Tuning a nanobody against a DUF4180 protein

The target was a DUF4180 domain-containing protein from Eubacteriales: MNTIVKNGVTISVADRTLRLESVQDILDLIVSASFMAHSAGVVVFRETLPERFFDLKSGLAGDMLQKFSNYNLRLAIVGDFSGYTSKSLKDFIYECNKGRLIFFKPDLEAAADALSSV

The starting binder was a 124-residue nanobody: QVQLVESGGGLVQAGGSLRLSCAASERLTDNYITGWFRQAPGKEREFVAAIRQRLGLTDYADSVKGRFTISRDNNKNTISLQMNSLKPEDTAVYYCAAVSLEDVLEGIGEYAHWGQGTQVTVSS

This is the structural model for those sequences.
Amino acid sequence: MNTIVKNGVTISVADRTLRLESVQDILDLIVSASFMAHSAGVVVFRETLPERFFDLKSGLAGDMLQKFSNYNLRLAIVGDFSGYTSKSLKDFIYECNKGRLIFFKPDLEAAADALSSV
Amino acid sequence: QVQLVESGGGLVQAGGSLRLSCAASERLTDNYITGWFRQAPGKEREFVAAIRQRLGLTDYADSVKGRFTISRDNNKNTISLQMNSLKPEDTAVYYCAAVSLEDVLEGIGEYAHWGQGTQVTVSS
Repeated sequence: MNTIVKNGVTISVADRTLRLESVQDILDLIVSASFMAHSAGVVVFRETLPERFFDLKSGLAGDMLQKFSNYNLRLAIVGDFSGYTSKSLKDFIYECNKGRLIFFKPDLEAAADALSSV
Repeated sequence: QVQLVESGGGLVQAGGSLRLSCAASERLTDNYITGWFRQAPGKEREFVAAIRQRLGLTDYADSVKGRFTISRDNNKNTISLQMNSLKPEDTAVYYCAAVSLEDVLEGIGEYAHWGQGTQVTVSS
């Protein structure tokens, strides 16, 4: 992973070629960002997540994102989310963006701004 | 108990290449982070590269980016460091190190297992 520093906050940026298909992959990512790079936040790109992550009934989003809460690591997911029509997914994204831990942002700059702000 | 042994060090001309290998007494499974560190005489030990084997996630010190490549062997017992475009300032004892995912998730902040080191000398 590459790292950037914004407003004194170290942020890990995951490669677009990663395939984050399971909770174990999320634990690997968390360890790489926190232990190896000493980051306070991590950026992943939407294309690294499986489509069933965005189907909330699958439970995958809940399972994966709970690990960020458990290990006090902040996450931003970068991509275009405007095409989703599911009300539950749109509400979930909206509520995440109002919080402090998980963000859905259109680009890396917006993601870094969110992860470097308290 | 994981025991680590480095090999592949030696004397090489500036601009040359070397490949270091780290063998483990037991498998360096998907549960480990493995890294390379180096220490020149009179200096502190410094980070060189690390790899998380499950996803192949890598991290490099700025001083070696684009020149060094960490990789794993298909049998999972060996982690390698390919060192290209070597410079005299790369001269050091190189150490292999490892820590389990379990230990890191429980809050261990340092590598737990260390090899004895292999000397790399880059002459001008």

The site was mostly helical. On the target, acidic D25 and D28 lay beside a hydrophobic surface formed by V31, F35, M36 and Y71, with loop residues such as M1 and L18 nearby. The nanobody's CDR2 loop covered the acidic pair and those loop residues, while CDR3 and I33 of CDR1 met the hydrophobic surface. Positions are numbered sequentially along each chain, without an antibody numbering scheme.

Every structure and outcome here is a computational prediction, and none was measured in an assay. Each variant was built on the best design so far, called the working design, and compared with it.

1. Changing L to G at position 55, in CDR2, gave a variant that ranked lower than the starting design. L55 had rested against the target's D25 and D28, and with glycine no reliable binding pose emerged. Glycine removes the side chain and loosens the backbone, either of which could have unsettled the loop.

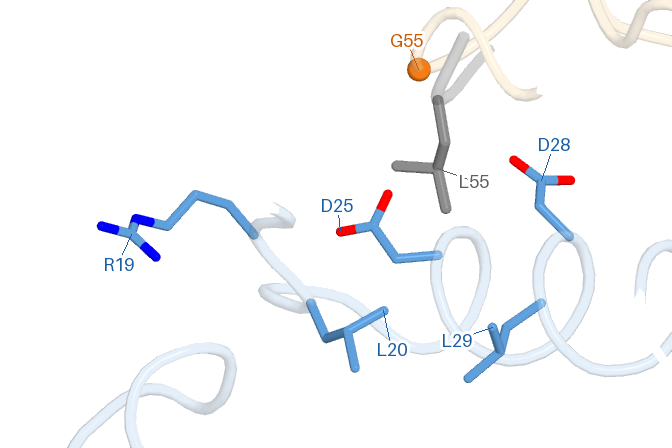
L to G at position 55, with the old side chain in gray, the new residue in orange and target residues, including D25, D28 and L29, in blue. Dashes in these pictures mark polar contacts in a single prediction; the text goes by what most predictions agree on, which may be fewer bonds.

2. The edit T to S at position 29, in CDR1, scored about level with the working design and was not kept. Neither residue made a lasting contact with the target, so losing a methyl group probably mattered little.

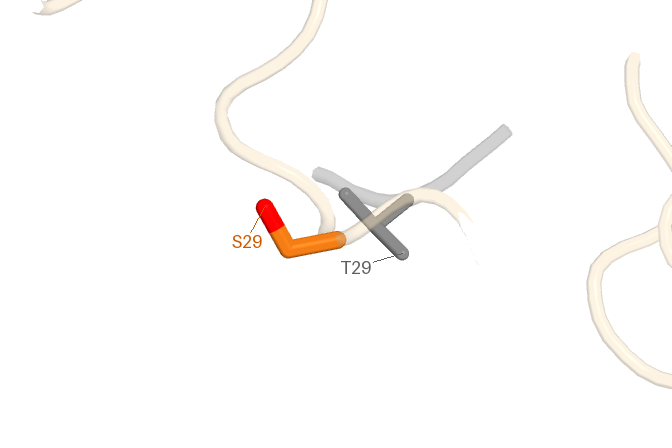
T to S at position 29, with no target residue near enough to draw.

3. With L to M at position 57, in CDR2, the ranking hardly moved, and leucine stayed. Leucine had touched the target's L18 and S32, whereas methionine touched L18 and L29, apparently an even trade.

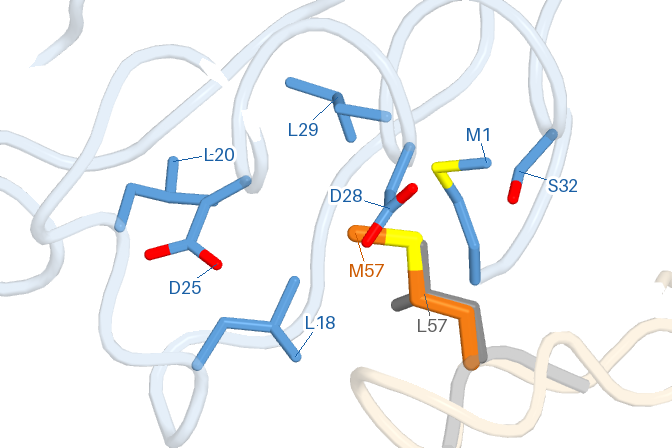
L to M at position 57, among target residues including L18, L29 and S32.

4. Next door, T to I at position 58 ranked about the same and was set aside. A hydrogen bond between the backbones of T58 and the target's M1 gave way to a glancing contact, which suggested that this bond was dispensable.

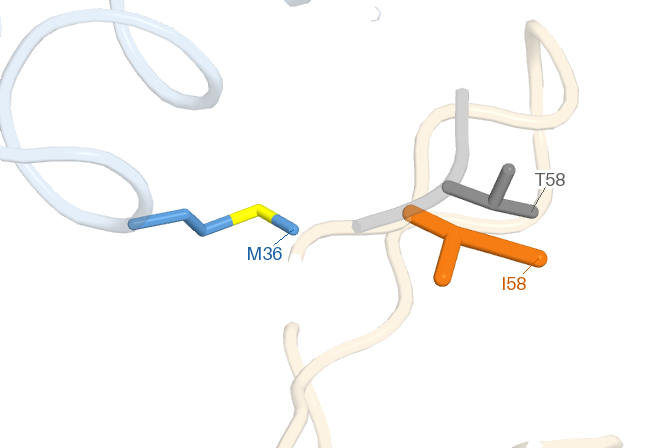
T to I at position 58, shown with the target's M36.

5. This variant combined R to K at position 52, L to I at position 57 and Y to F at position 111. It scored above the working design and replaced it, carrying all three edits forward. In CDR2, K52 preserved arginine's salt bridge to the target's D28, while I57 kept L18 and S32 and also reached M1 and L29. In CDR3, F111 lay against the target's F35, as tyrosine had. The broader packing of I57 was a plausible contributor, but no edit was tested alone.

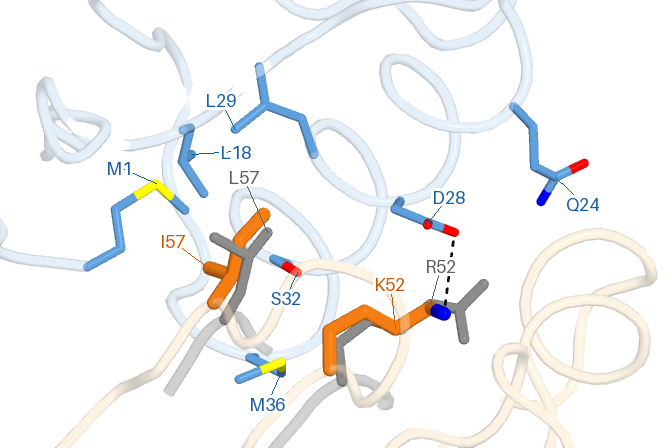
L to I at position 57 and R to K at position 52, with target residues including M1, L18, D28, L29 and S32.

6. Together, I to F at position 33, T to I at position 58 and G to F at position 109 ranked far lower. I33 had nestled against the target's V31, F35 and M36, T58 had bonded to M1, and G109 in CDR3 had grazed F35. The variant could not be placed with confidence. Since the edit at 58 had been neutral earlier, crowding by one or both new rings seemed the likelier cause.

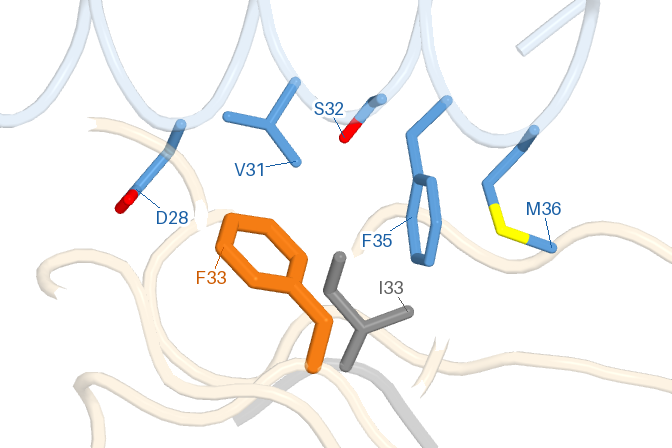
I to F at position 33, with target residues including V31, F35 and M36.

7. A single CDR1 edit, N to V at position 31, scored far below the working design. N31 had only brushed the target's Q24, yet valine left no dependable pose. The contacts did not explain this, though asparagine may have supported the loop's shape.

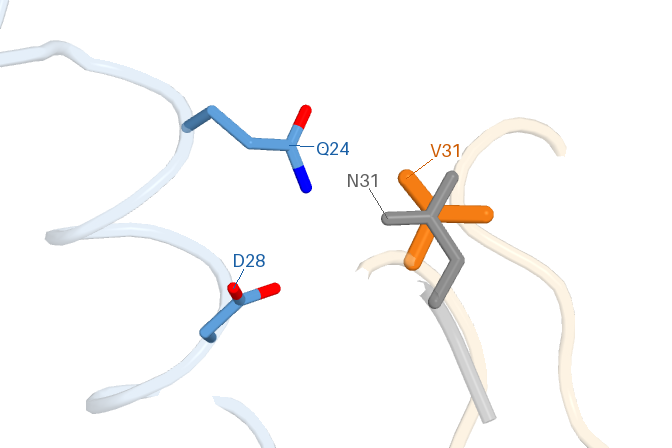
N to V at position 31, near the target's Q24 and D28.

8. Swapping G to S at position 109 left the ranking essentially unchanged, so glycine remained. Both residues just skimmed the target's F35, and a small polar side chain seemed to fit without adding anything.

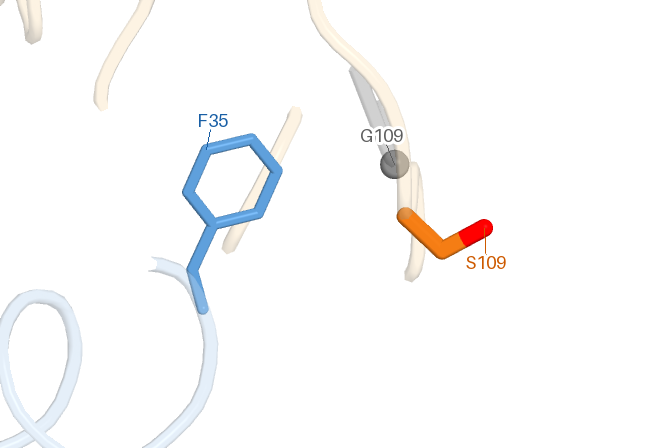
G to S at position 109, beside the target's F35.

9. The combination of N to H at position 31, V to P at position 99 and L to M at position 105 ranked far lower. N31 had made little contact, but in CDR3, V99 had met the target's F35 and L105 had met L27, V31 and Y71. No convincing complex was predicted afterward. Proline may have distorted CDR3, although position 31 had already proved sensitive and the three effects could not be separated.

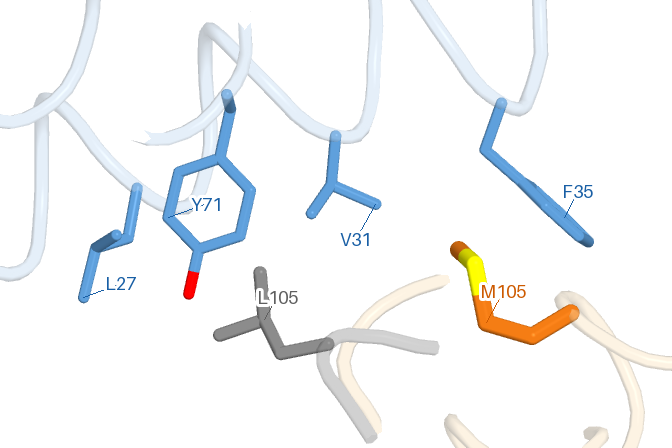
L to M at position 105, with the variant overlaid on the earlier design's pose beside the target's L27, V31, F35 and Y71.

10. On its own, V to I at position 99 ranked higher, and the variant became the working design. Both side chains pressed against the target's F35. Isoleucine keeps valine's branched shape and adds one carbon, so it probably filled the space beside the ring more snugly.

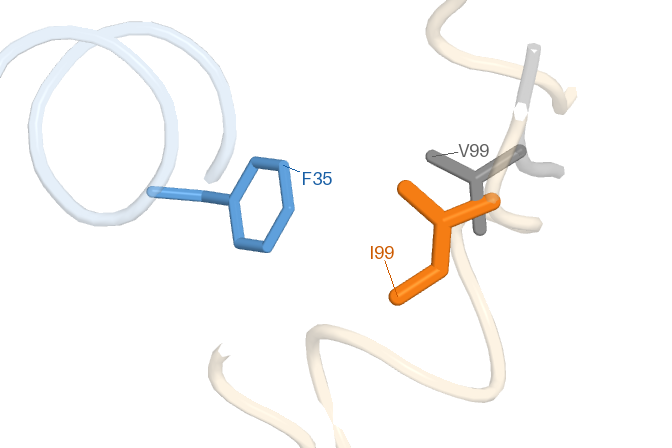
V to I at position 99, next to the target's F35.

11. Back in CDR2, R to F at position 54 scored far below the working design. Arginine had formed salt bridges with the target's D25 and D28, hydrogen-bonded to the backbone of Q24 and leaned on Q24 and D25. Phenylalanine offers neither a charge nor a side-chain hydrogen bond donor, a likely reason that no trustworthy pose remained.

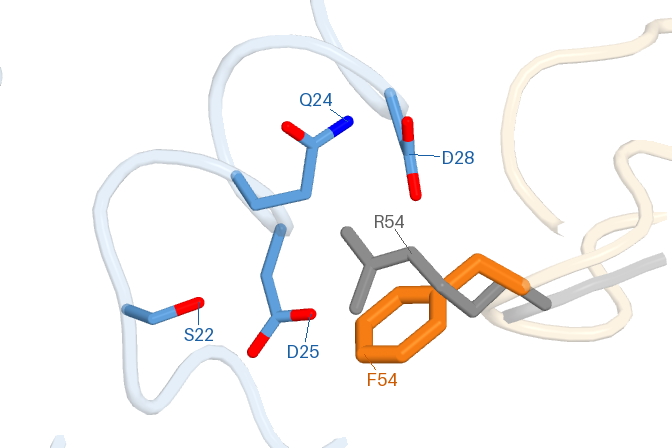
R to F at position 54, with the target's S22, Q24, D25 and D28.

12. The variant with R to K at position 54 ranked lower. Lysine retained the positive charge, but arginine's network was reduced to a backbone hydrogen bond with the target's D28. Charge alone thus appeared insufficient, perhaps because arginine's broad, flat tip can engage several partners at once.

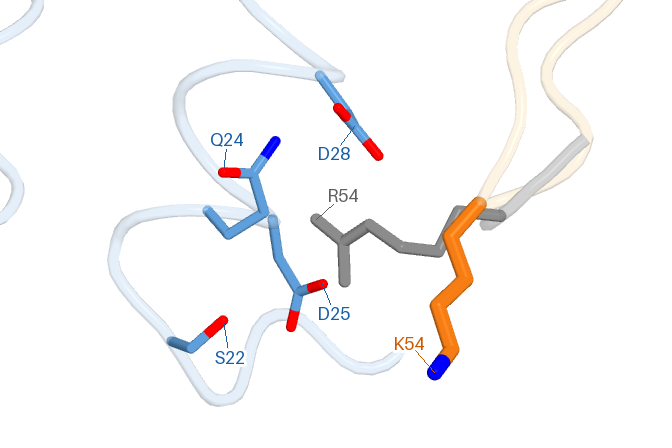
R to K at position 54, with the target's S22, Q24, D25 and D28.

13. In CDR3, V to R at position 104 ranked far lower. Valine had sat against the target's V31 and F35, and with arginine the binder's placement became uncertain. A long, charged side chain was probably hard to accommodate on that oily surface.

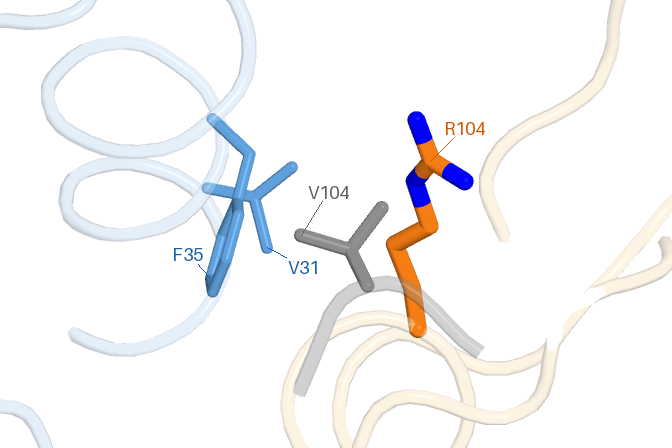
V to R at position 104, beside the target's V31 and F35.

14. A variant carrying R to N at position 54, G to Y at position 109 and F to W at position 111 scored below the working design. N54 hydrogen-bonded to the target's D25 and D28 and lay against D28, but the salt bridges were gone. Y109 only grazed F35 and W111 still rested on it, like their predecessors. Losing arginine fitted the earlier results at 54, though the larger rings could have contributed.

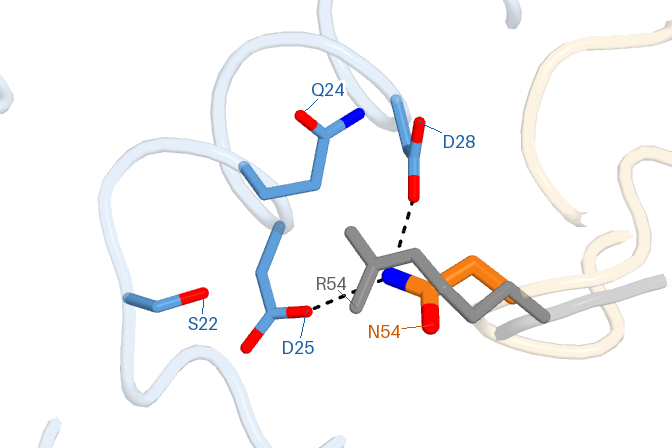
R to N at position 54, with the target's S22, Q24, D25 and D28.

15. Changing F to L at position 111 put the variant far below the working design. F111 had packed against the target's F35, while leucine yielded no well-defined pose. Tyrosine, phenylalanine and tryptophan had all held that contact, suggesting a need for an aromatic ring's reach or flat face.

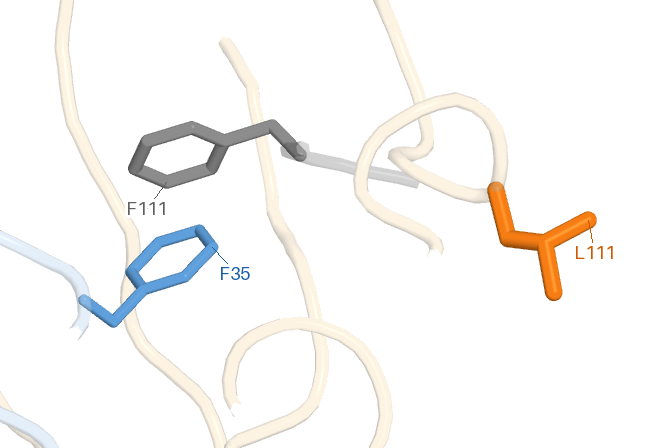
F to L at position 111, with the variant overlaid on the earlier design's pose beside the target's F35.

16. With K to S at position 52, the variant scored far above the working design and took its place. Lysine's salt bridge and packing with the target's D28 became a hydrogen bond from serine. The binder's R54 and L55 both gained backbone hydrogen bonds to D28, and L55 also reached the target's L29. Meanwhile, R54 lost its salt bridge to D28 and I33 lost contact with F35. The smaller residue may have let CDR2 close around D28, with well-placed hydrogen bonds outweighing the lost charge pairs.

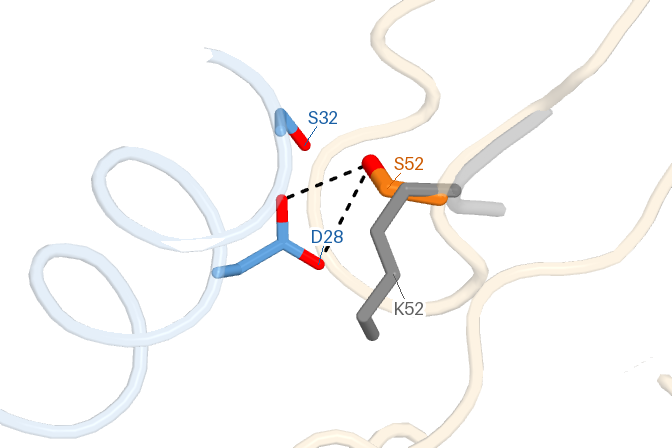
K to S at position 52, near the target's D28 and S32.

17. The CDR2 edit D to P at position 59 ranked far lower. Proline settled against the target's M36, which aspartate had scarcely reached, but the backbone hydrogen bond between the binder's T58 and the target's M1 disappeared. That bond had been lost harmlessly in variant 4, so proline's rigid ring may have disturbed the backbone more widely.

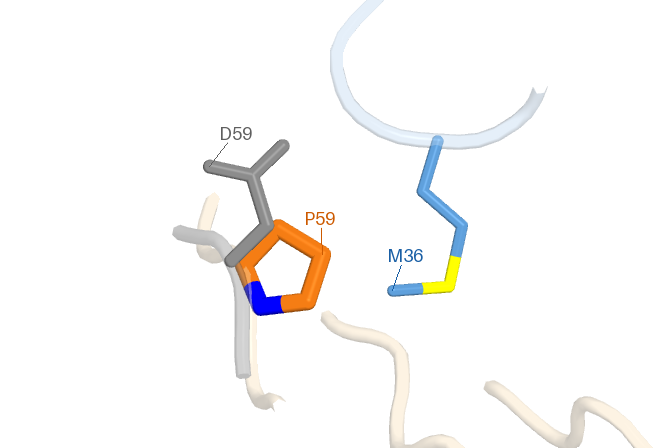
D to P at position 59, beside the target's M36.

The best design overall was variant 16, which ranked far higher than the start and had a confidently predicted interface. It carried R to S at position 52 (by way of K), L to I at position 57, V to I at position 99 and Y to F at position 111.

Its sequence was: QVQLVESGGGLVQAGGSLRLSCAASERLTDNYITGWFRQAPGKEREFVAAISQRLGITDYADSVKGRFTISRDNNKNTISLQMNSLKPEDTAVYYCAAISLEDVLEGIGEFAHWGQGTQVTVSS

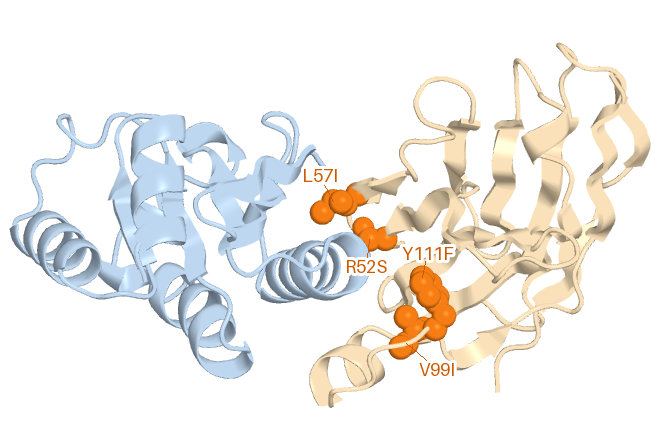
The whole final complex, with the target in pale blue, the binder in pale orange and side chains that differ from the start as orange spheres.

At the target's acidic patch, the predictions favored a CDR2 that surrounded D28 with hydrogen bonds. That meant a small, polar serine at binder position 52, arginine at 54 to pair with the target's D25, and leucine at 55 for packing. A hydrophobic residue at 57 covered the target's L18 and its neighbors.

Against the target's V31, F35, M36 and Y71, the favored design placed aliphatic side chains at binder positions 33, 99, 101, 104 and 105. Isoleucine outranked valine at 99, and position 111 called for an aromatic ring beside F35. Serine at 29 or 109 made little difference.

The predictions argued against replacing the binder's R54, even with lysine, and against glycine at 55, arginine at 104 or leucine at 111. They also disfavored valine at 31 and proline at 59, so a residue with little target contact was not necessarily free to change.